# Questions for a Nanobody Facing a DUF4286 Family Protein

The target is a DUF4286 family protein from Planctomycetota, perhaps one domain of it: MPRVSYTVTATLPDQPTRLDFVRWLKQGHTDAVICGGAASVEIVVIEEPASPPMVQVRYVFPDRTAYDRYVQHFAPALRAEGLRMFGPEKGVSMSRHLGTIQ

The binder is a nanobody (VHH), numbered sequentially along the chain, and it starts as: QVQLQESGGGLEQPGGSLRLSCATSGVILNIFFIGWYRQAPGKQRELVATFNIDDIIKYADFVEGRFTISRDNAKNTVYLQMNGLRPEDTAVYYCHAVELDPRTGLLYYYWGQGTQVTVSS

Here is the predicted structure of the unmutated complex.
């Protein structure tokens, strides 16, 4: 089965919030997604365009079954945590893309 | 209150073995995941091995089959058997657990104090 790409793009209101978000991602959140079935993660600070401040979190899952298990058992708690820590009340918005790696 | 206590660290020669233990006190009702992290001087803490809520084991790539995570539920203890030790395995090893509170959906994070593993050249 082909690998699956799952990308979260966060738009943040300012550079300090972006730095806090990257720190939070590194200090446990992305590890929990790995423990939930992702094979790898890249945390990418978007430099161009420079505004608005953005971060992409790029996960690879070994196949669609692994991604679906993550969604069923892990994603609800982890997405709720992300919304609580970095939600609209902090000026953060997120979009998500799921794809099949060719 | 949940507490994690690591033991079993020490000094070992390359190719040697150590067995780390993490005893848990208190009741963790809904383990989201539990396992081992390590932190070498000047580096960020990194995942070594975990059990998740589905009892699926995840190992970091650098383990390369040398380490085995296990648990004894009767003793509330998680183990890390470390074989084929290398100098680059030198680090403080931490037990880490994440609990999901089913009433609130909140995650609770627990860390042990760490146990030093040193592999000489």
């Amino acid at each position: 089965m082909p690998r699956v790409s799952y990308t979260v793009t966060a738009t943040l209101p300012d550079q300090p919030t972006r730095l806090d978000f990257v720190r939070w991602l590194k200090q446990g959140h992305t590890d929990a997604v790995i423990c939930g079935g992702a094979a790898s993660v890249e945390i990418v600070v978007i430099e161009e365009p420079a505004s608005p401040p953005m971060v992409q979190v790029r996960y690879v899952f070994p196949d669609r079954t692994a991604y679906d298990r993550y969604v069923q058992h892990f994603a609800p708690a982890l997405r709720a945590e992300g919304l609580r820590m970095f939600g609209p009340e902090k000026g953060v918005s997120m979009s998500r893309h799921l794809g099949t790696i060719q | 209150q949940v507490q994690l206590q690591e033991s079993g660290g020490g000094l070992e020669q390359p190719g040697g073995s150590l067995r780390l233990s993490c005893a848990t006190s208190g009741v963790i009702l809904n383990i989201f995941f539990i396992g081992w992290y390590r932190q070498a001087p000047g580096k960020q803490r990194e995942l070594v091995a975990t059990f998740n809520i589905d009892d699926i084991i995840k190992y970091a790539d650098f383990v390369e089959g040398r380490f085995t995570i296990s648990r004894d539920n009767a003793k509330n203890t998680v183990y890390l058997q470390m074989n084929g030790l290398r100098p680059e395995d030198t680090a403080v090893y931490y037990c880490h657990a994440v609990e999901l509170d089913p009433r609130t959906g909140l995650l609770y994070y627990y860390w042990g104090q760490g146990t030093q593993v040193t592999v000489s050249s």

Every structure and every verdict on binding here is computed by prediction; none has been measured.

## F33->V

What happens when the ring at position 33 gives way to a small branched side chain? In the starting nanobody, which serves as the first reference, F33 sits in CDR1 and rests against the target's A32 and C35. The replacement is F33->V, which keeps the position hydrophobic but makes it smaller.

The variant is predicted to bind more weakly, so the reference stays. The model no longer places V33 with confidence, and no contact can be read from it. Valine probably fills too little of the space beside A32 and C35.

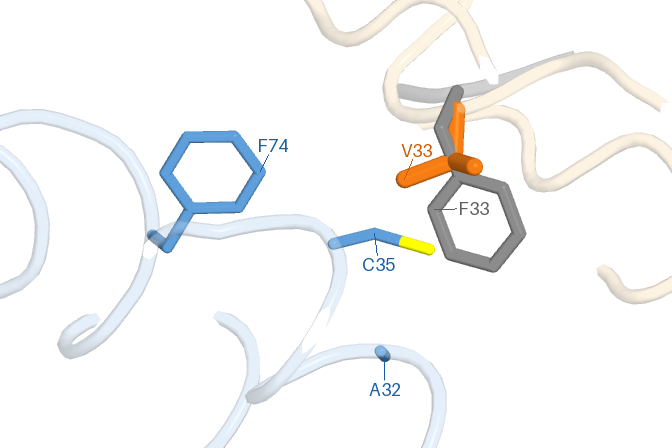
Close-up of F33->V with the target's A32, C35 and F74; the old side chain is gray, the new one orange and the target's residues blue. In every panel, a dashed line is a polar contact in that particular model; the discussion ignores those that don't recur across predictions.

## N30->S / I56->R

Does a positive charge belong next to the target's R69? Two replacements arrive together. N30->S is in CDR1, where N30 has no steady contact with the target. I56->R is in CDR2, where I56 lies against R69.

In silico, the pair performs about as well as the reference, which is kept. S30 still finds no steady partner. R56 stays against R69, two positive charges side by side, while D54 loses its hydrogen bond to the target's H73 and both D54 and L47 pick up new packing. Repulsion at R69 may be offset by these gains, though the contacts cannot settle it.

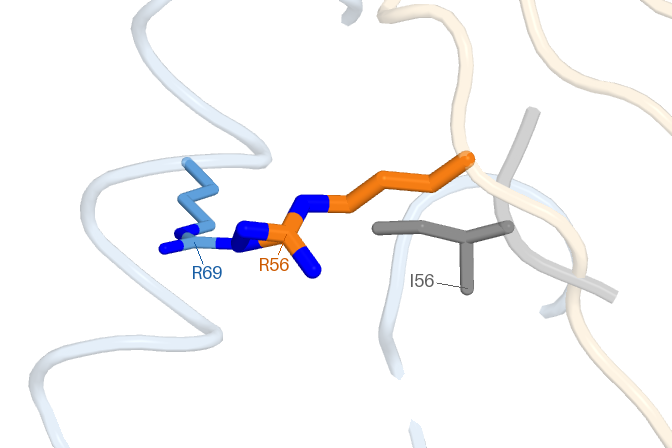
Close-up of I56->R beside the target's R69.

## K58->L

Is a greasy side chain at position 58 worth more than a charged one? K58, in CDR2, packs against the target's I34, and its side chain hydrogen-bonds to the backbone of A38. K58->L gives up the charge and that hydrogen bond for a shorter, purely hydrophobic group.

The replacement is predicted to weaken binding, and the reference is unchanged. L58 now lies against C35 instead of I34. F33 and L47 gain packing, but the N52 side chain loses its hydrogen bond to the backbone of C35. Perhaps leucine's hydrophobic contact is too modest to repay the polar contacts lost.

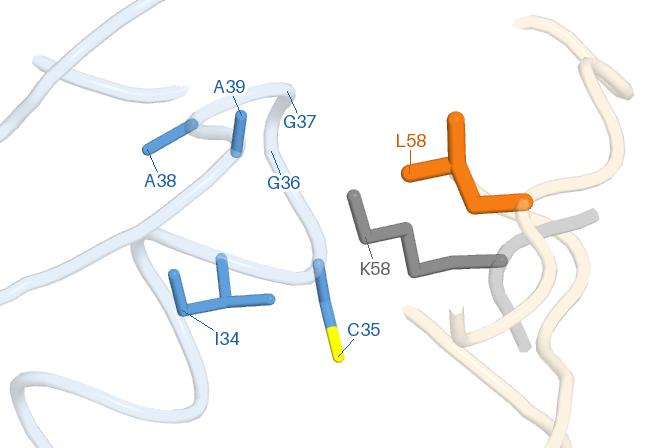
Close-up of K58->L with the target's I34, C35, G36, G37, A38 and A39.

## F32->I

How much does the ring at position 32 matter? F32, in CDR1, nestles against F74, A77 and L78 on the target. F32->I keeps the hydrophobic character and removes the aromatic ring.

This variant is predicted to bind far more weakly than the reference, which stands. I32 has no reliably modelled position. A likely reason is that isoleucine, smaller and without a flat ring, cannot cover the same hydrophobic surface.

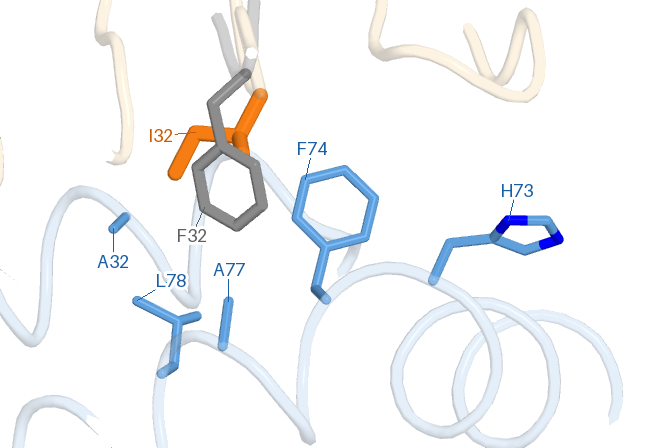
Close-up of F32->I with the target's A32, H73, F74, A77 and L78.

## F32->N / L106->E

What if position 32 turns polar while CDR3 gains a negative charge? F32 still covers F74, A77 and L78, and L106, in CDR3, lies against the target's R84. The replacements are F32->N and L106->E, the second setting an acid near an arginine.

The double variant strongly underperforms the reference in silico and is dropped. Neither N32 nor E106 settles into a dependable position, so the possible attraction between E106 and R84 never appears in the model. Asparagine is a poor match for a hydrophobic patch, which may explain part of the loss, but the two replacements cannot be separated here.

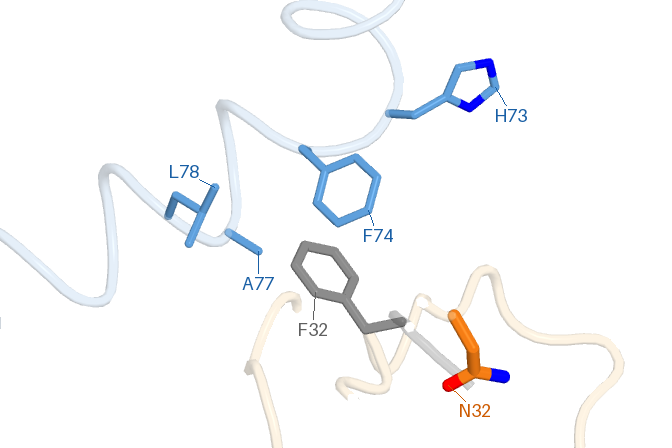
Close-up of F32->N with the target's H73, F74, A77 and L78.

## F33->V / D54->T

Does valine at 33 fare differently when a second position changes with it? F33 touches A32 and C35. D54, in CDR2, packs against the target's H73 and hydrogen-bonds to it. Here F33->V is joined by D54->T, which removes a negative charge.

The pair comes out level with the reference, and nothing is carried forward. V33 now has a readable contact, with C35 only, and T54 keeps its packing on H73 without the hydrogen bond. Valine alone fell behind, so D54->T may compensate for it; the contacts do not show how.

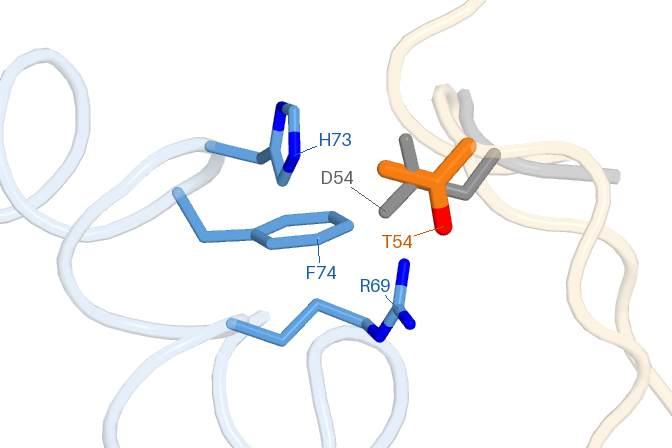
Close-up of D54->T with the target's R69, H73 and F74.

## F32->W / L106->E

Would a larger aromatic ring suit position 32? F32 packs on F74, A77 and L78, and L106 on R84. The replacements are F32->W, which keeps aromaticity and adds bulk, and L106->E.

The variant is predicted to bind more weakly, and the reference holds. Both new side chains lack a trustworthy modelled position. Tryptophan may be too large for the space F32 occupies, but E106 changes at the same time and could be just as responsible.

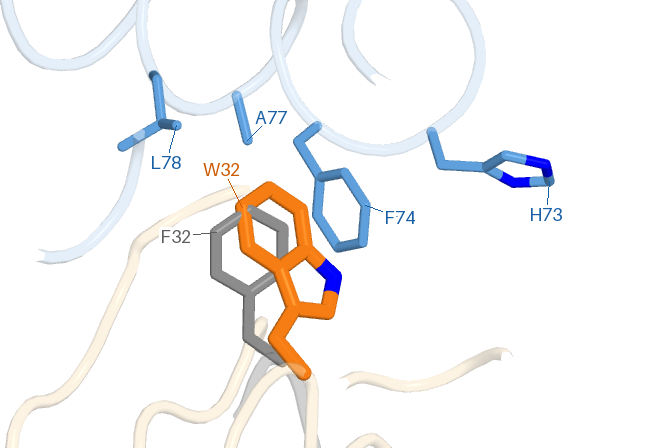
Close-up of F32->W with the target's H73, F74, A77 and L78.

## F33->M / Y109->H

Can a long, flexible side chain stand in for the ring at 33? F33 meets A32 and C35. Y109, in CDR3, packs against the target's E81 and hydrogen-bonds to it. The replacements are F33->M and Y109->H.

Binding is predicted to be about equal to the reference's, so the reference remains. M33 keeps both A32 and C35, and H109 keeps the hydrogen bond to E81 but not the packing. Elsewhere D54 exchanges its hydrogen bond with H73 for a salt bridge with R69, and F32 loses its contact with A77. Methionine is hydrophobic and fairly large, which probably helps it hold the same neighbors.

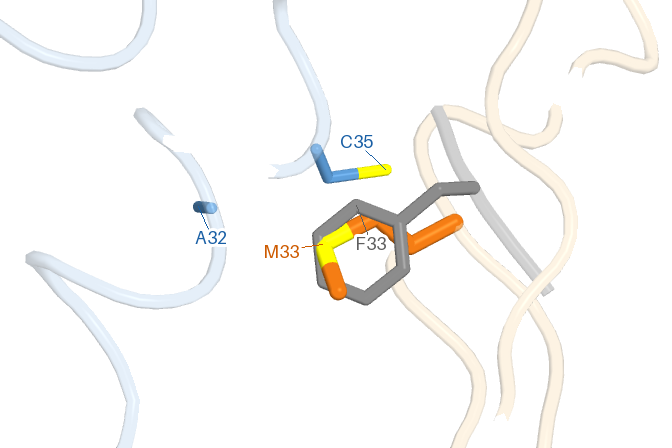
Close-up of F33->M with the target's A32 and C35.

## L107->I

Does it matter where a hydrophobic side chain branches? L107, in CDR3, packs against the target's A77. L107->I leaves size and greasiness almost untouched and changes only the shape.

The replacement is predicted to weaken binding, and the reference stays. Yet I107 touches more of the target than L107 did: A77, L78 and E81. Y109 also reaches G28, while N52 loses its hydrogen bond to the backbone of C35. That loss might contribute, but the contacts as a whole do not explain the result.

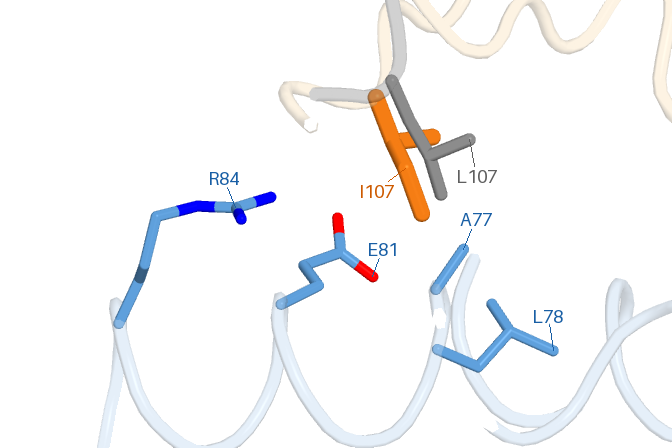
Close-up of L107->I with the target's A77, L78, E81 and R84.

## F33->S

What does a small polar group do at position 33? F33 is still the residue against A32 and C35. F33->S removes the ring and nearly all the bulk, leaving a hydroxyl.

The variant is predicted to bind far more weakly, and the reference is kept. S33 is not placed with any confidence. Serine is probably both too small and too polar to replace the hydrophobic contact with A32 and C35.

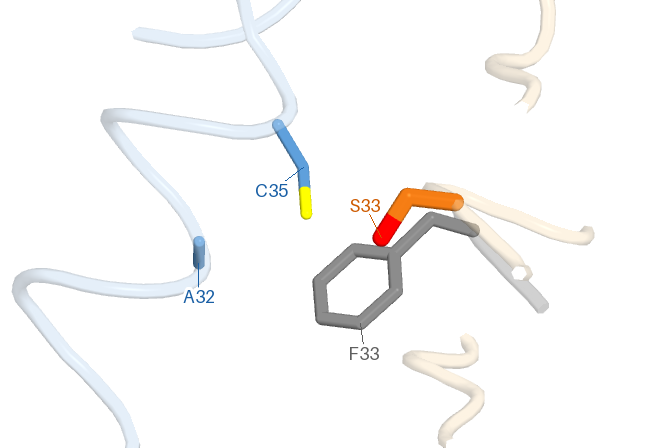
Close-up of F33->S with the target's A32 and C35.

## F32->Y / I53->Y

Can tyrosine, so common in antibody loops, serve at two places at once? F32 covers F74, A77 and L78, while I53, in CDR2, lies against H73 and F74. The replacements are F32->Y, which adds one hydroxyl to the ring, and I53->Y, which adds a whole ring.

In silico, the pair falls far behind the reference, which is unchanged. Neither tyrosine has a dependable modelled position. The added hydroxyl at 32 may sit badly against a hydrophobic patch, or the bulk at 53 may crowd its surroundings; this variant cannot say which.

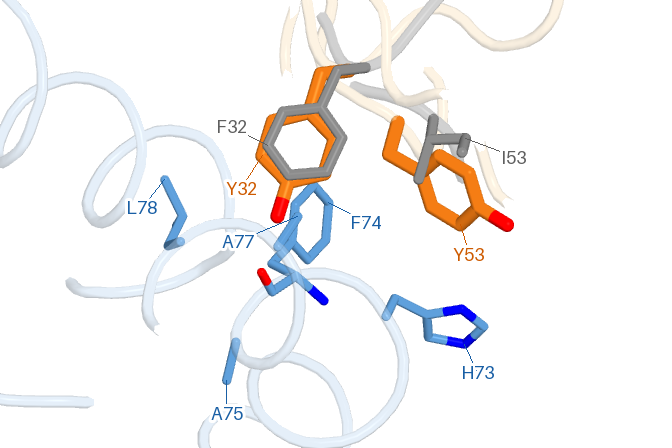
Close-up of F32->Y and I53->Y with the target's H73, F74, A75, A77 and L78.

## K58->F

What if position 58 receives an aromatic ring? K58 packs on I34 and hydrogen-bonds through its side chain to the backbone of A38. K58->F surrenders that hydrogen bond and the charge, as leucine did, but offers a larger, flat surface.

This variant outperforms the reference in silico and becomes the new reference. F58 keeps the packing on I34, and L47 gains contact with C35. The ring's broad hydrophobic surface plausibly outweighs the lost hydrogen bond.

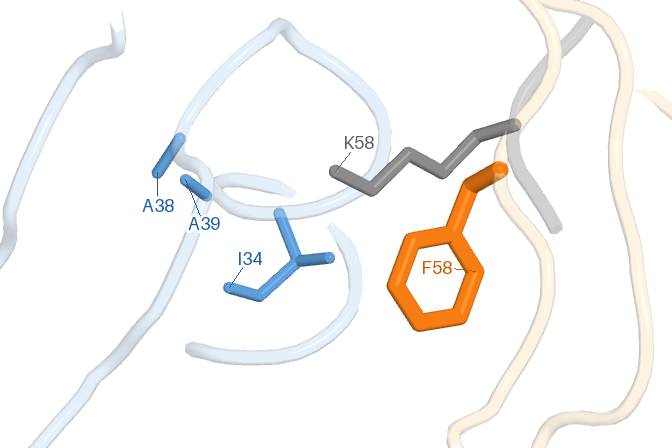
Close-up of K58->F with the target's I34, A38 and A39.

## G105->L

Does a CDR3 glycine at the edge of the interface gain from having a side chain? In the reference, now carrying F58, G105 makes only slight contact with A77 and R84. G105->L adds a hydrophobic side chain where there was none.

It is predicted to bind more tightly, and L105 joins F58 in the reference. L105 packs on P76 and A80, and its own backbone hydrogen-bonds to R84. The likely benefit is new hydrophobic contact with a part of the helix that glycine could not cover.

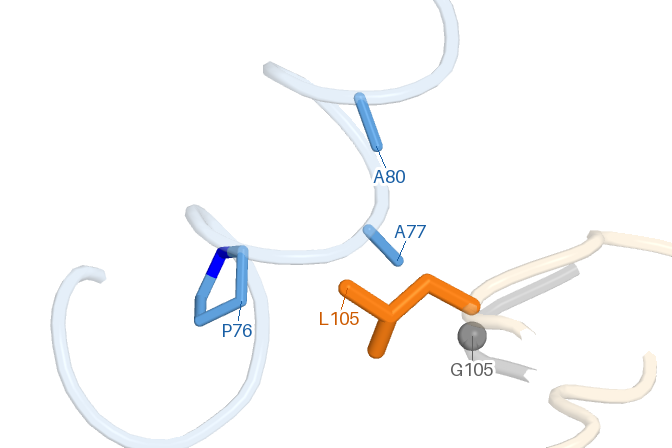
Close-up of G105->L with the target's P76, A77 and A80.

## F58->R / L107->F

Would a long positive side chain at 58 pair well with a ring at 107? F58 packs on I34, and L107 on A77. The replacements are F58->R, which restores a charge, and L107->F, which adds bulk.

The double variant is predicted to weaken binding greatly, so the reference keeps both F58 and L107. Neither R58 nor F107 can be placed reliably. Losing the hydrophobic contact at I34 may hurt, and so may extra bulk near A77, but their shares remain unknown.

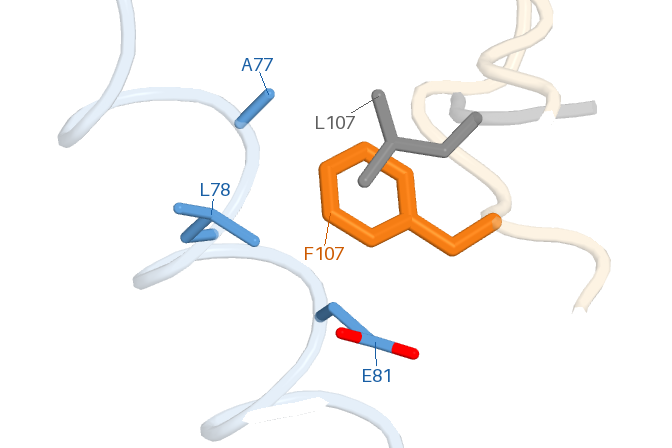
Close-up of L107->F with the target's A77, L78 and E81.

## I56->E

If the target shows an arginine, does an acid opposite it help? I56 now only grazes R69. I56->E puts a negative charge within reach of that positive one.

The outcome is a draw with the reference, which stays. E56 does form the expected salt bridge with R69 and packs against it. One plausible reading is that the attraction is offset by the cost of pulling two charged groups away from water.

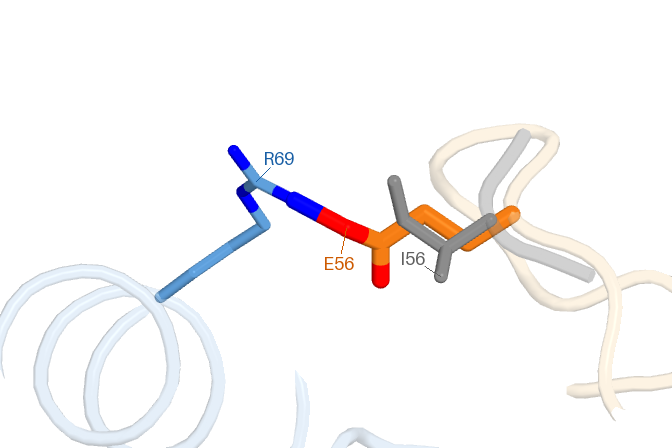
Close-up of I56->E beside the target's R69.

## F33->L / I53->K

Can CDR1 lose a ring while CDR2 gains a charge? F33 touches A32 and C35, and I53 packs on F74. The replacements are F33->L, hydrophobic but not aromatic, and I53->K, long and positive.

The pair is predicted to strengthen binding, and both replacements enter the reference. L33 keeps A32 and C35. K53 still packs on F74, and its side chain hydrogen-bonds to the backbone of H73. D54 also gains contact with F74, and F58 with C35. Lysine's length and charge may let it combine packing with a polar contact, though the variant does not show which replacement matters more.

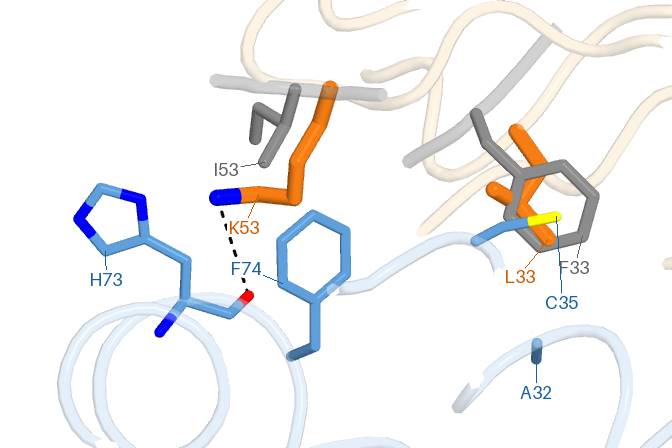
Close-up of F33->L and I53->K with the target's A32, C35, H73 and F74.

## D54->E / F58->R

Is a longer acid at 54 useful when arginine returns at 58? D54 packs on H73 and F74 and hydrogen-bonds to H73; F58 packs on I34 and C35. The replacements are D54->E and F58->R.

The variant underperforms the reference in silico and is set aside. E54 keeps D54's contacts and adds a salt bridge with R69. R58 hydrogen-bonds through its side chain to the backbone of I34, A38 and A39, and packs on A39. However, Y37 loses its hydrogen bond to D31, and L47 its packing on D31 and C35. The new polar contacts may not repay the lost hydrophobic ones, with the blame undivided between the two replacements.

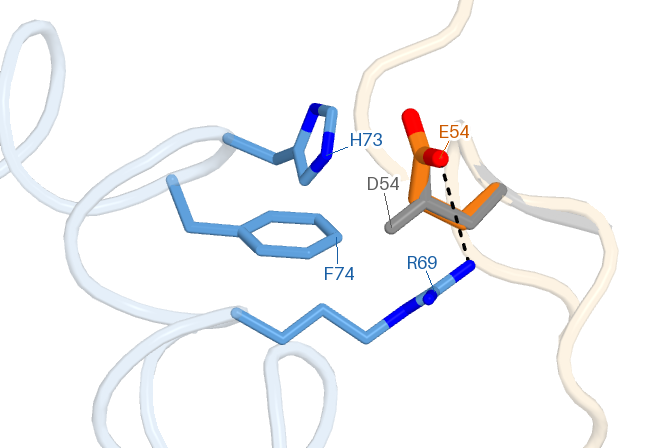
Close-up of D54->E with the target's R69, H73 and F74.

## The design that remains

The last reference is the overall best. It carries F33->L, I53->K, K58->F and G105->L, and it is predicted to bind far more tightly than the starting nanobody: QVQLQESGGGLEQPGGSLRLSCATSGVILNIFLIGWYRQAPGKQRELVATFNKDDIIFYADFVEGRFTISRDNAKNTVYLQMNGLRPEDTAVYYCHAVELDPRTLLLYYYWGQGTQVTVSS

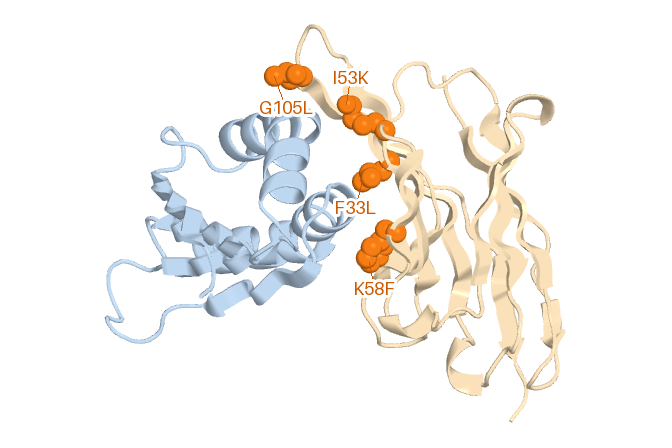
The whole final complex, with the target in pale blue, the binder in pale orange and the side chains that differ from the start as orange spheres.

## What this target wants from a binder

The predictions favor a largely hydrophobic contact with the target's helices, with polar contacts around it. Position 32 carries much of it: phenylalanine covers F74, A77 and L78, and no replacement tried there keeps pace, though only isoleucine was tested alone. Position 33 wants a hydrophobic side chain of fair size against A32 and C35. Leucine and methionine hold those contacts in pairs that win or draw, valine is doubtful, and serine is best avoided.

At position 58, phenylalanine against I34 is favored over lysine and leucine, and arginine appears only in losing pairs. In CDR3, leucine at 105 adds useful contact with P76 and A80. Leucine at 107 is the safest choice, since isoleucine loses alone and phenylalanine loses in company.

Polar groups look most useful where they have a partner: K53 with the backbone of H73, D54 with H73, N52 with the backbone of C35, and Y109 with E81. The evidence for K53 is tied to L33. A charge is not a gain in itself, as position 56 shows: neither arginine nor glutamate facing R69 changes the predicted outcome noticeably. Glutamate at 106 remains an open question, because it was only tried alongside changes at 32.